User: The target is a BolA family transcriptional regulator from Pseudomonadota: MNTEQAIRERLSVLHPSAVELRDDSDSHAGHAGHRPGGGSHWQLTIVSEAFRGQPPVARHRMVYEALGDLMKRDIHALQIEAFAPEQL

The starting antibody Fv, with heavy (HC) and light (LC) chains each numbered sequentially: VH: QVQLVQSGAEVKKPGASVKVSCKASGYTFTDYPIHWVRQAPGQGLEWMGRIFPNVGGTKYAPRLQDRVTMTRDTSTSTVYMELSSLRSEDTAVYYCARTSGGPRSKNFVWGQGTTVTVSS VL: DVVMTQSPLSLPVTLGQPASISCKSSQSTDQPGKFIILNWFQQRPGQSPRRLIYKASDRISGVPDRFSGSGSGTDFTLKISRVEAEDVGVYYCMQQTPLLITFGQGTRLEIK

Predicted structure:
Amino acid sequence: MNTEQAIRERLSVLHPSAVELRDDSDSHAGHAGHRPGGGSHWQLTIVSEAFRGQPPVARHRMVYEALGDLMKRDIHALQIEAFAPEQL
Amino acid sequence: QVQLVQSGAEVKKPGASVKVSCKASGYTFTDYPIHWVRQAPGQGLEWMGRIFPNVGGTKYAPRLQDRVTMTRDTSTSTVYMELSSLRSEDTAVYYCARTSGGPRSKNFVWGQGTTVTVSS
Amino acid sequence: DVVMTQSPLSLPVTLGQPASISCKSSQSTDQPGKFIILNWFQQRPGQSPRRLIYKASDRISGVPDRFSGSGSGTDFTLKISRVEAEDVGVYYCMQQTPLLITFGQGTRLEIK
Repeated sequence: MNTEQAIRERLSVLHPSAVELRDDSDSHAGHAGHRPGGGSHWQLTIVSEAFRGQPPVARHRMVYEALGDLMKRDIHALQIEAFAPEQL
Repeated sequence: QVQLVQSGAEVKKPGASVKVSCKASGYTFTDYPIHWVRQAPGQGLEWMGRIFPNVGGTKYAPRLQDRVTMTRDTSTSTVYMELSSLRSEDTAVYYCARTSGGPRSKNFVWGQGTTVTVSS
Repeated sequence: DVVMTQSPLSLPVTLGQPASISCKSSQSTDQPGKFIILNWFQQRPGQSPRRLIYKASDRISGVPDRFSGSGSGTDFTLKISRVEAEDVGVYYCMQQTPLLITFGQGTRLEIK
């Protein structure tokens, strides 16, 4: 299972209505932790009812908790846009 | 009373840059993405990109991504759209717009538009 | 890239008669795990656009009930049951995701 598939499976616990992932790893070539062929630097846009009424810090925490150990071994950097549906 | 108020009209020469401002009021500025949409004379609407003021994250239309930059200043509740290397085909009215979704609000709020004219 | 195709592009209509505008998308709104919605906008002469229909069929508050939207997947329709003089303008379908929006080319409705 590649890193994108793993991310999508972990985020399913948030029951998202949208998960948009962009692998940004090639723009970071030459940095420590970079892996050719991707998987280390990600941009995430996620929409979930679970974020309703939650401040930004709590939403980011929910994402990090869902990703768990992927944040430690596979994901070097993660930029998050977390929306409740009413924000769109 | 959500409002988006844009900066005034601009006249530019080819090769120059333009920076249009959009000041938001009547809501929590950081809670909603703001889009930029332009309309050339007699033409349809063209999406240019959007910025989410919370984190400053941007997405740009592929046709424009090499020339457009969107920024925000949270202290003044203002977003900016800068378009560089202007051509006559960039002559248009430029709008900022805030989208809203969810079960209780489906409105789109538009700025009044900013006319940018590119001529030699 | 998503392409939104409207037809017709020009729509002359007699007052009181129905009008129908088609929108076809190269990207289906029915993708699991994706937030993709279809909207309809009206732009009257000299004005900013306004949203008429949210999520294919949900009429925005204050929009007359003679406007209705239908469709799913890639094929969508806006109908005006009885065209009035105030309906003159350009109509756009628009597909919206959390990241971006894409407009159709527009349909110019005019009274003949």

Advisor: Every structure and binding outcome here is a computed prediction, not a measurement.

User: What does HC p.Phe52Tyr + HC p.Gly57Asp + HC p.Gly102Tyr do?

Advisor: It is expected to hurt, so the start remains the incumbent. HC Phe52 originally rests against target Glu81 and Phe83, while the glycines graze target Glu81 and Glu86. The variant cannot be placed reliably, so repulsion between HC Asp57 and target Glu81 is only a possibility.

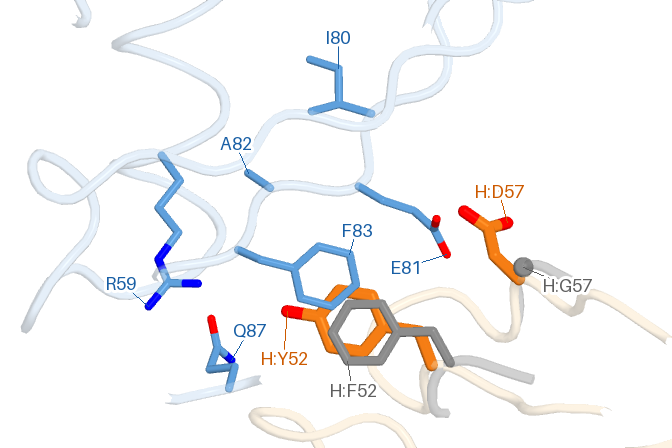
HC p.Phe52Tyr + HC p.Gly57Asp near target Glu81 and Phe83, with old side chains gray, new ones orange and target residues blue. Here and below, any dashes link polar atoms that lie close in one sampled model; the description keeps to bonds found in a majority of the models.

User: And HC p.Phe52Asn + HC p.Gly57Ile?

Advisor: This is a far better predicted binder and becomes the incumbent. HC Asn52 keeps the ring's contacts and adds a hydrogen bond to target Glu81. HC Ile57 lies against target Gln79 and Glu81, plausibly filling space that glycine leaves empty. Either replacement could account for the gain.

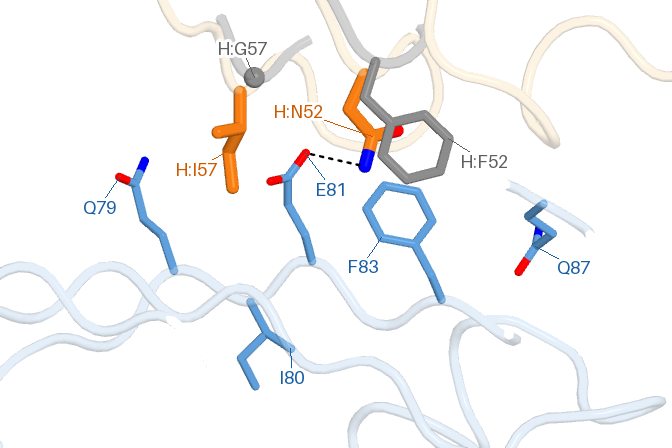
HC p.Phe52Asn + HC p.Gly57Ile beside target Gln79, Glu81 and Phe83.

User: What about HC p.Pro33Trp + LC p.Gln96Phe?

Advisor: It underperforms badly in silico. HC Trp33 reaches beyond proline's partner, target Phe83, to Thr45, Glu81 and Leu88. But LC Phe96 cannot make glutamine's hydrogen bond to the target Leu88 backbone, and LC Lys34 loses its backbone bond to target Ser17. More contact need not mean a better fit.

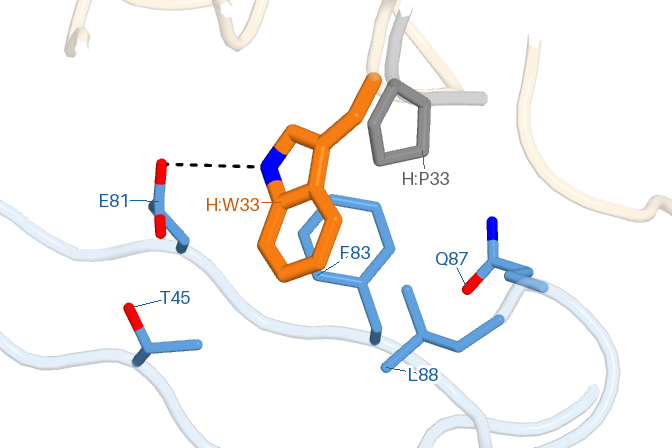
HC p.Pro33Trp among target Thr45, Glu81, Phe83 and Leu88.

User: How does HC p.Pro33Thr + HC p.Ile57Leu + HC p.Thr99Glu fare?

Advisor: It is computed to be strongly unfavorable. HC Thr33 largely gives up proline's packing against target Phe83, and HC Leu57 trades target Gln79 for Gln43. HC Glu99, as loosely engaged as threonine, brings a charge with no evident partner, which may be costly.

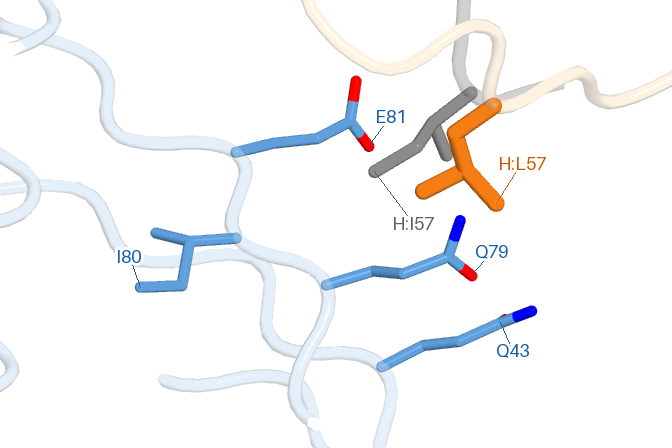
HC p.Ile57Leu near target Gln43, Gln79 and Glu81.

User: And HC p.Asp31Gly + HC p.Ile57Leu + LC p.Leu99Tyr?

Advisor: Predicted binding is about level, so the incumbent stays. HC Gly31 keeps the backbone hydrogen bond to target Gln87, and HC Leu57 retains isoleucine's partners while adding target Gln43. LC Tyr99 exchanges packing against target Glu20 and Thr45 for hydrogen bonds to Arg22 and Gln43, perhaps offsetting bonds lost elsewhere.

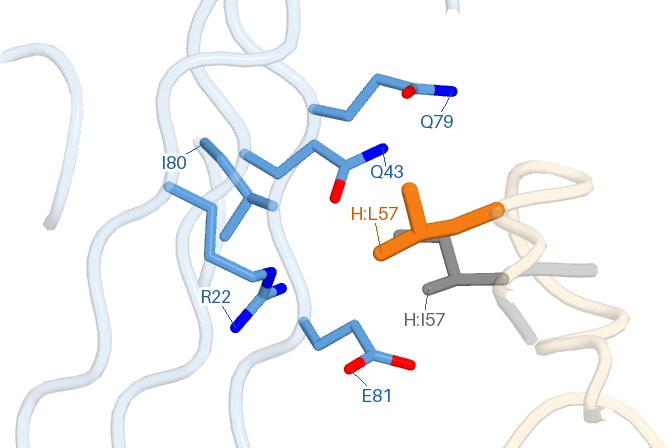
HC p.Ile57Leu with target Arg22, Gln43, Gln79 and Glu81.

User: What comes of HC p.Tyr32Asn + HC p.Asn52Met + HC p.Ile57Gln?

Advisor: A much poorer predicted binder. HC Asn32 loses tyrosine's packing against target Gln87. HC Met52 touches target Phe83 but forfeits the Glu81 hydrogen bond, while HC Gln57 swaps its packing for a bond to the target Ile80 backbone. Loosening the hold on target Glu81 is a plausible cause.

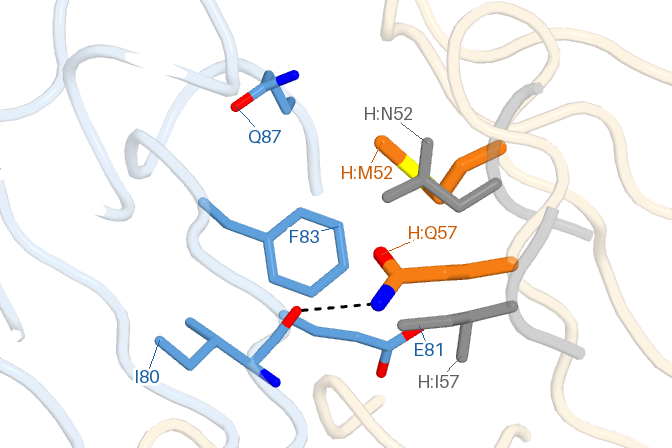
HC p.Ile57Gln + HC p.Asn52Met near target Ile80, Glu81 and Phe83, with the old binder overlaid on the new pose.

User: How about HC p.Asn54Asp + HC p.Ser100Gly + LC p.Gly33Leu?

Advisor: It outperforms in silico, and all three replacements carry forward. Where glycine only skims the surface, LC Leu33 meets target Pro16 and forms a backbone hydrogen bond with Val19. HC Asp54 settles against target Pro56, while HC position 100 stays peripheral. The new contacts probably help, though none is isolated.

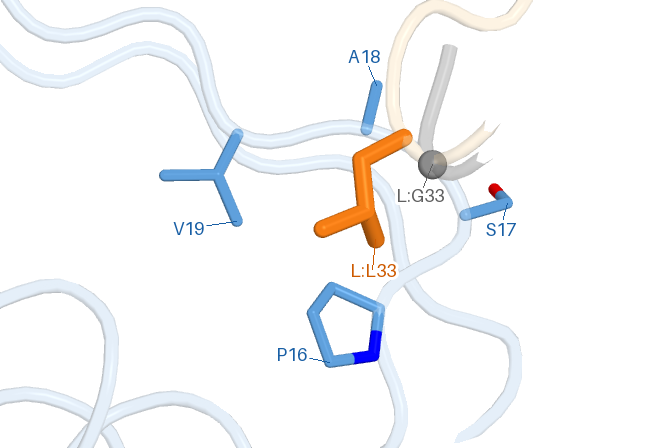
LC p.Gly33Leu along target Pro16 through Val19.

User: And HC p.Val55Glu + LC p.Gln96Gly + LC p.Leu99Tyr?

Advisor: This trial is computed to be unfavorable. LC Gly96 drops the hydrogen bond to target Leu88, and LC Tyr99 leaves target Glu20 and Thr45 for Arg22. HC Glu55, like valine, makes only glancing contact and seems to offer no compensation.

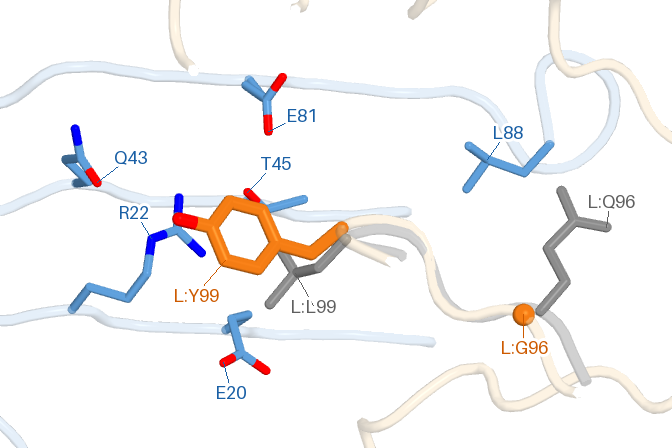
LC p.Leu99Tyr + LC p.Gln96Gly near target Glu20, Arg22 and Leu88.

User: What does HC p.Gly100Ile + HC p.Pro103Tyr + LC p.Pro98Ile give?

Advisor: A poorer predicted binder. Neither new HC side chain steadily engages the target. LC Ile98 extends proline's contacts to target Ala18, Glu20 and Thr45, but LC Gln96 loses its bond to target Leu88. Proline's rigidity may help position that loop.

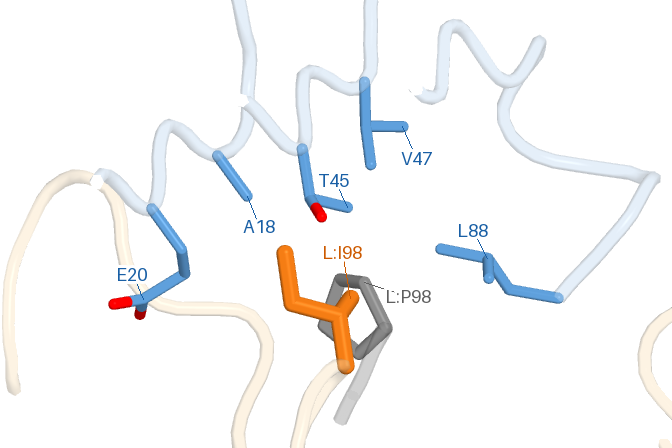
LC p.Pro98Ile among target Ala18, Glu20, Thr45, Val47 and Leu88.

User: And HC p.Thr99Ala + HC p.Gly101Asp + LC p.Leu33Gly?

Advisor: The prediction hardly moves, and the incumbent stands. These positions lose hydrogen bonds to the backbones of target Gln87, Glu86 and Val19, respectively. New contacts with target Leu88, from HC Ala99, HC His35 and LC Gln96, may balance the losses.

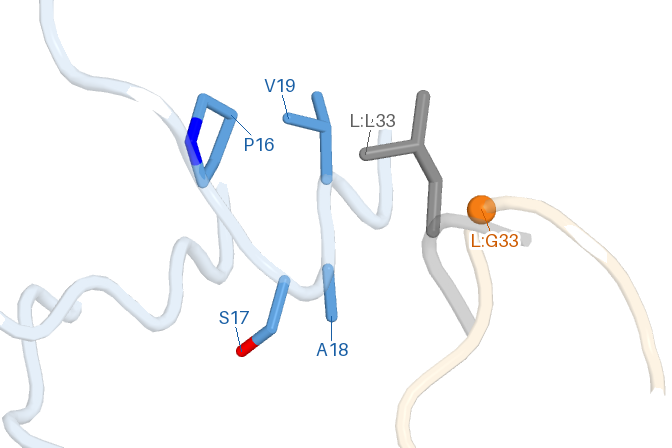
LC p.Leu33Gly beside target Pro16 through Val19.

User: What about HC p.Asp54Phe + HC p.Val55Leu + HC p.Gly100Met?

Advisor: It roughly ties in silico and is not kept. HC Phe54 adds target His60 to the existing Pro56 contact, HC Leu55 remains marginal, and HC Met100 finds no stable partner. The contacts do not explain why the added packing brings no net gain.

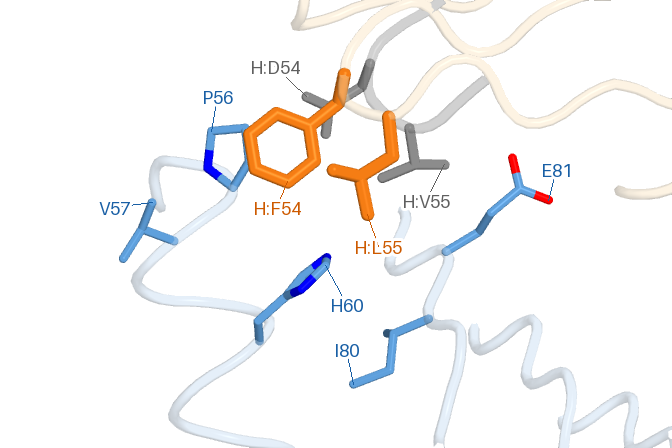
HC p.Asp54Phe + HC p.Val55Leu near target Pro56, His60 and Ile80.

User: And HC p.Gly101Val + LC p.Phe35Trp?

Advisor: The pair is expected to be about neutral, leaving the incumbent in place. HC Val101 keeps the backbone bond to target Glu86 and adds packing there. LC Trp35 holds target Leu88 but releases Ser17, Val47 and Pro85, so gain and loss may cancel.

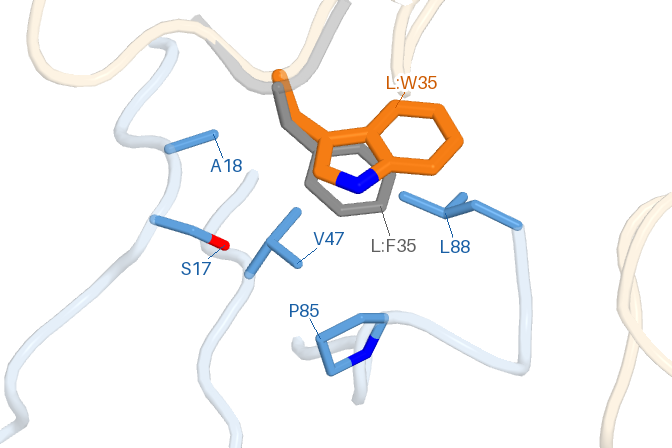
LC p.Phe35Trp with target Ser17, Val47, Pro85 and Leu88.

User: How does HC p.Arg50Tyr + HC p.Ile57Ser + LC p.Gln96Ile compare?

Advisor: It is expected to hurt severely. HC Tyr50 and Ser57 both hydrogen-bond to target Glu81, but arginine's salt bridge and isoleucine's packing disappear. LC Ile96 also lets go of target Leu88. Neutral hydroxyls may be poor substitutes for a complementary charge and close packing.

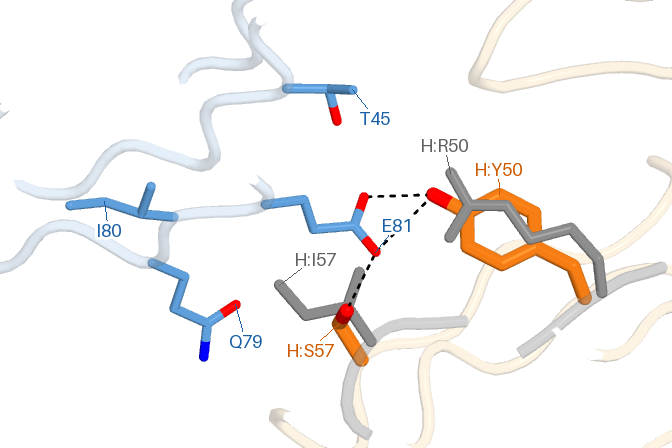
HC p.Ile57Ser + HC p.Arg50Tyr around target Gln79 and Glu81.

User: And HC p.Tyr32His + HC p.Pro33Trp?

Advisor: This underperforms by a wide margin in silico. HC His32 scarcely reaches tyrosine's partner, target Gln87, and HC Asp31 loses its bond there. HC Trp33 keeps target Phe83 and adds Leu88, yet displacing proline may distort the loop.

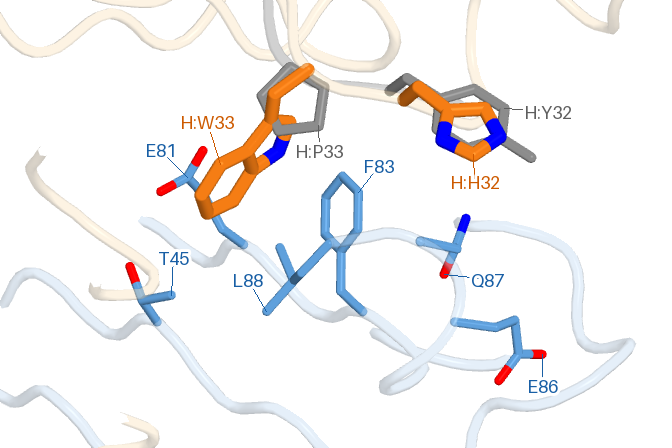
HC p.Pro33Trp + HC p.Tyr32His near target Phe83, Gln87 and Leu88.

User: What of HC p.Asp31Ser + HC p.Arg50Tyr + LC p.Phe35Leu?

Advisor: It is a far poorer predicted binder. HC Ser31 preserves its backbone bond, but HC Tyr50 again sacrifices the salt bridge to target Glu81. LC Leu35 sheds contact with target Pro85 and Leu88, and LC Lys34 loses its salt bridge to target Glu20. Lost charge pairing is a likely contributor.

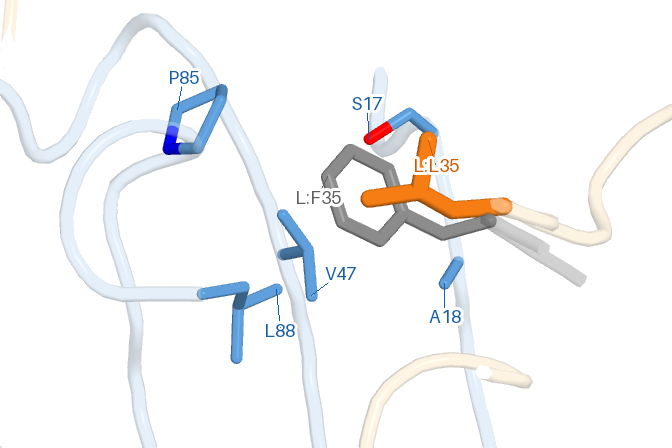
LC p.Phe35Leu beside target Ser17, Val47, Pro85 and Leu88.

User: And HC p.Asn52Gly + HC p.Thr99Ile?

Advisor: These are computed to be unfavorable together. They remove hydrogen bonds to target Glu81 and Gln87, respectively, and the binder shifts. HC Arg50 switches from target Glu81 to Glu20, while LC Leu33 leaves target Pro16 and Val19. The original pair may help keep the binder aligned.

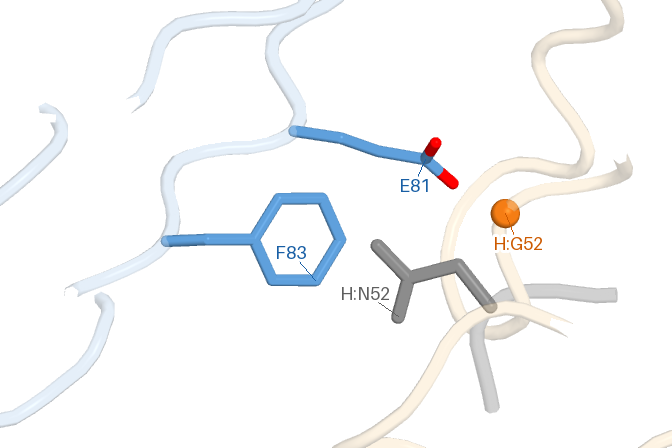
HC p.Asn52Gly near target Glu81 and Phe83.

User: What about HC p.Tyr32Asn + HC p.Asp54Tyr + HC p.Thr99Pro?

Advisor: It is expected to help and becomes the incumbent. HC Tyr54 spans target Pro56 and His60, where aspartate meets only Pro56. HC Pro99 exchanges threonine's hydrogen bond for packing against target Gln87 and Leu88. Together these may outweigh the reduced contact of HC Asn32 with target Gln87.

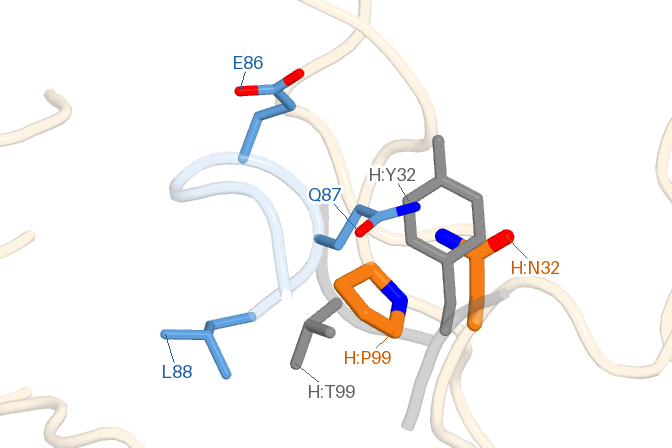
HC p.Thr99Pro + HC p.Tyr32Asn near target Glu86, Gln87 and Leu88, with the old binder overlaid on the new pose.

User: Which design ranks highest overall?

Advisor: That incumbent, a far better predicted binder than the start. It carries HC p.Tyr32Asn + HC p.Phe52Asn + HC p.Asn54Tyr + HC p.Gly57Ile + HC p.Thr99Pro + HC p.Ser100Gly + LC p.Gly33Leu, and its interface is modeled with confidence.

Its sequence: VH: QVQLVQSGAEVKKPGASVKVSCKASGYTFTDNPIHWVRQAPGQGLEWMGRINPYVGITKYAPRLQDRVTMTRDTSTSTVYMELSSLRSEDTAVYYCARPGGGPRSKNFVWGQGTTVTVSS VL: DVVMTQSPLSLPVTLGQPASISCKSSQSTDQPLKFIILNWFQQRPGQSPRRLIYKASDRISGVPDRFSGSGSGTDFTLKISRVEAEDVGVYYCMQQTPLLITFGQGTRLEIK

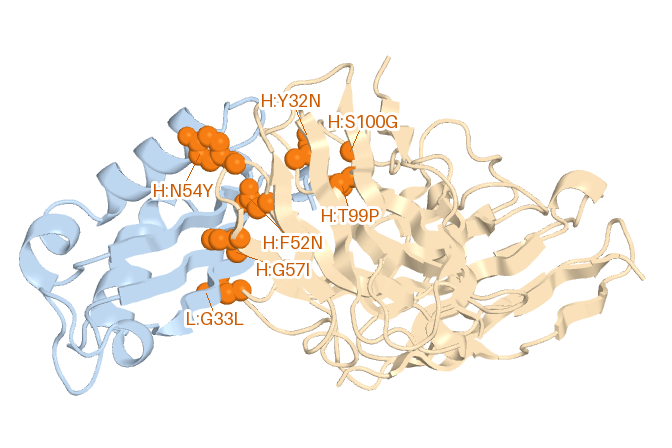
The final complex, target pale blue and binder pale orange, with side chains that differ from the start as orange spheres.

User: What does this target want from a binder?

Advisor: The predictions favor surrounding target Glu81 with a positive charge at HC Arg50, a compact hydrogen-bonding group at HC Asn52 and an aliphatic side chain at HC Ile57. They also favor HC Pro33 against target Phe83, and LC Lys34 paired with target Glu20.

Target Gln87 and Leu88 form another anchor, met by the HC Asp31 backbone, the LC Gln96 amide, and nonpolar HC Pro99, LC Phe35 and LC Pro98. Aromatic HC Tyr54 and aliphatic LC Leu33 extend the packing.

Because replacements come in groups, individual preferences remain inferences. Still, the predictions argue against replacing HC Pro33, Arg50 or Asn52, making HC position 57 polar, or removing the LC Gln96 amide, even when the substitute adds contact.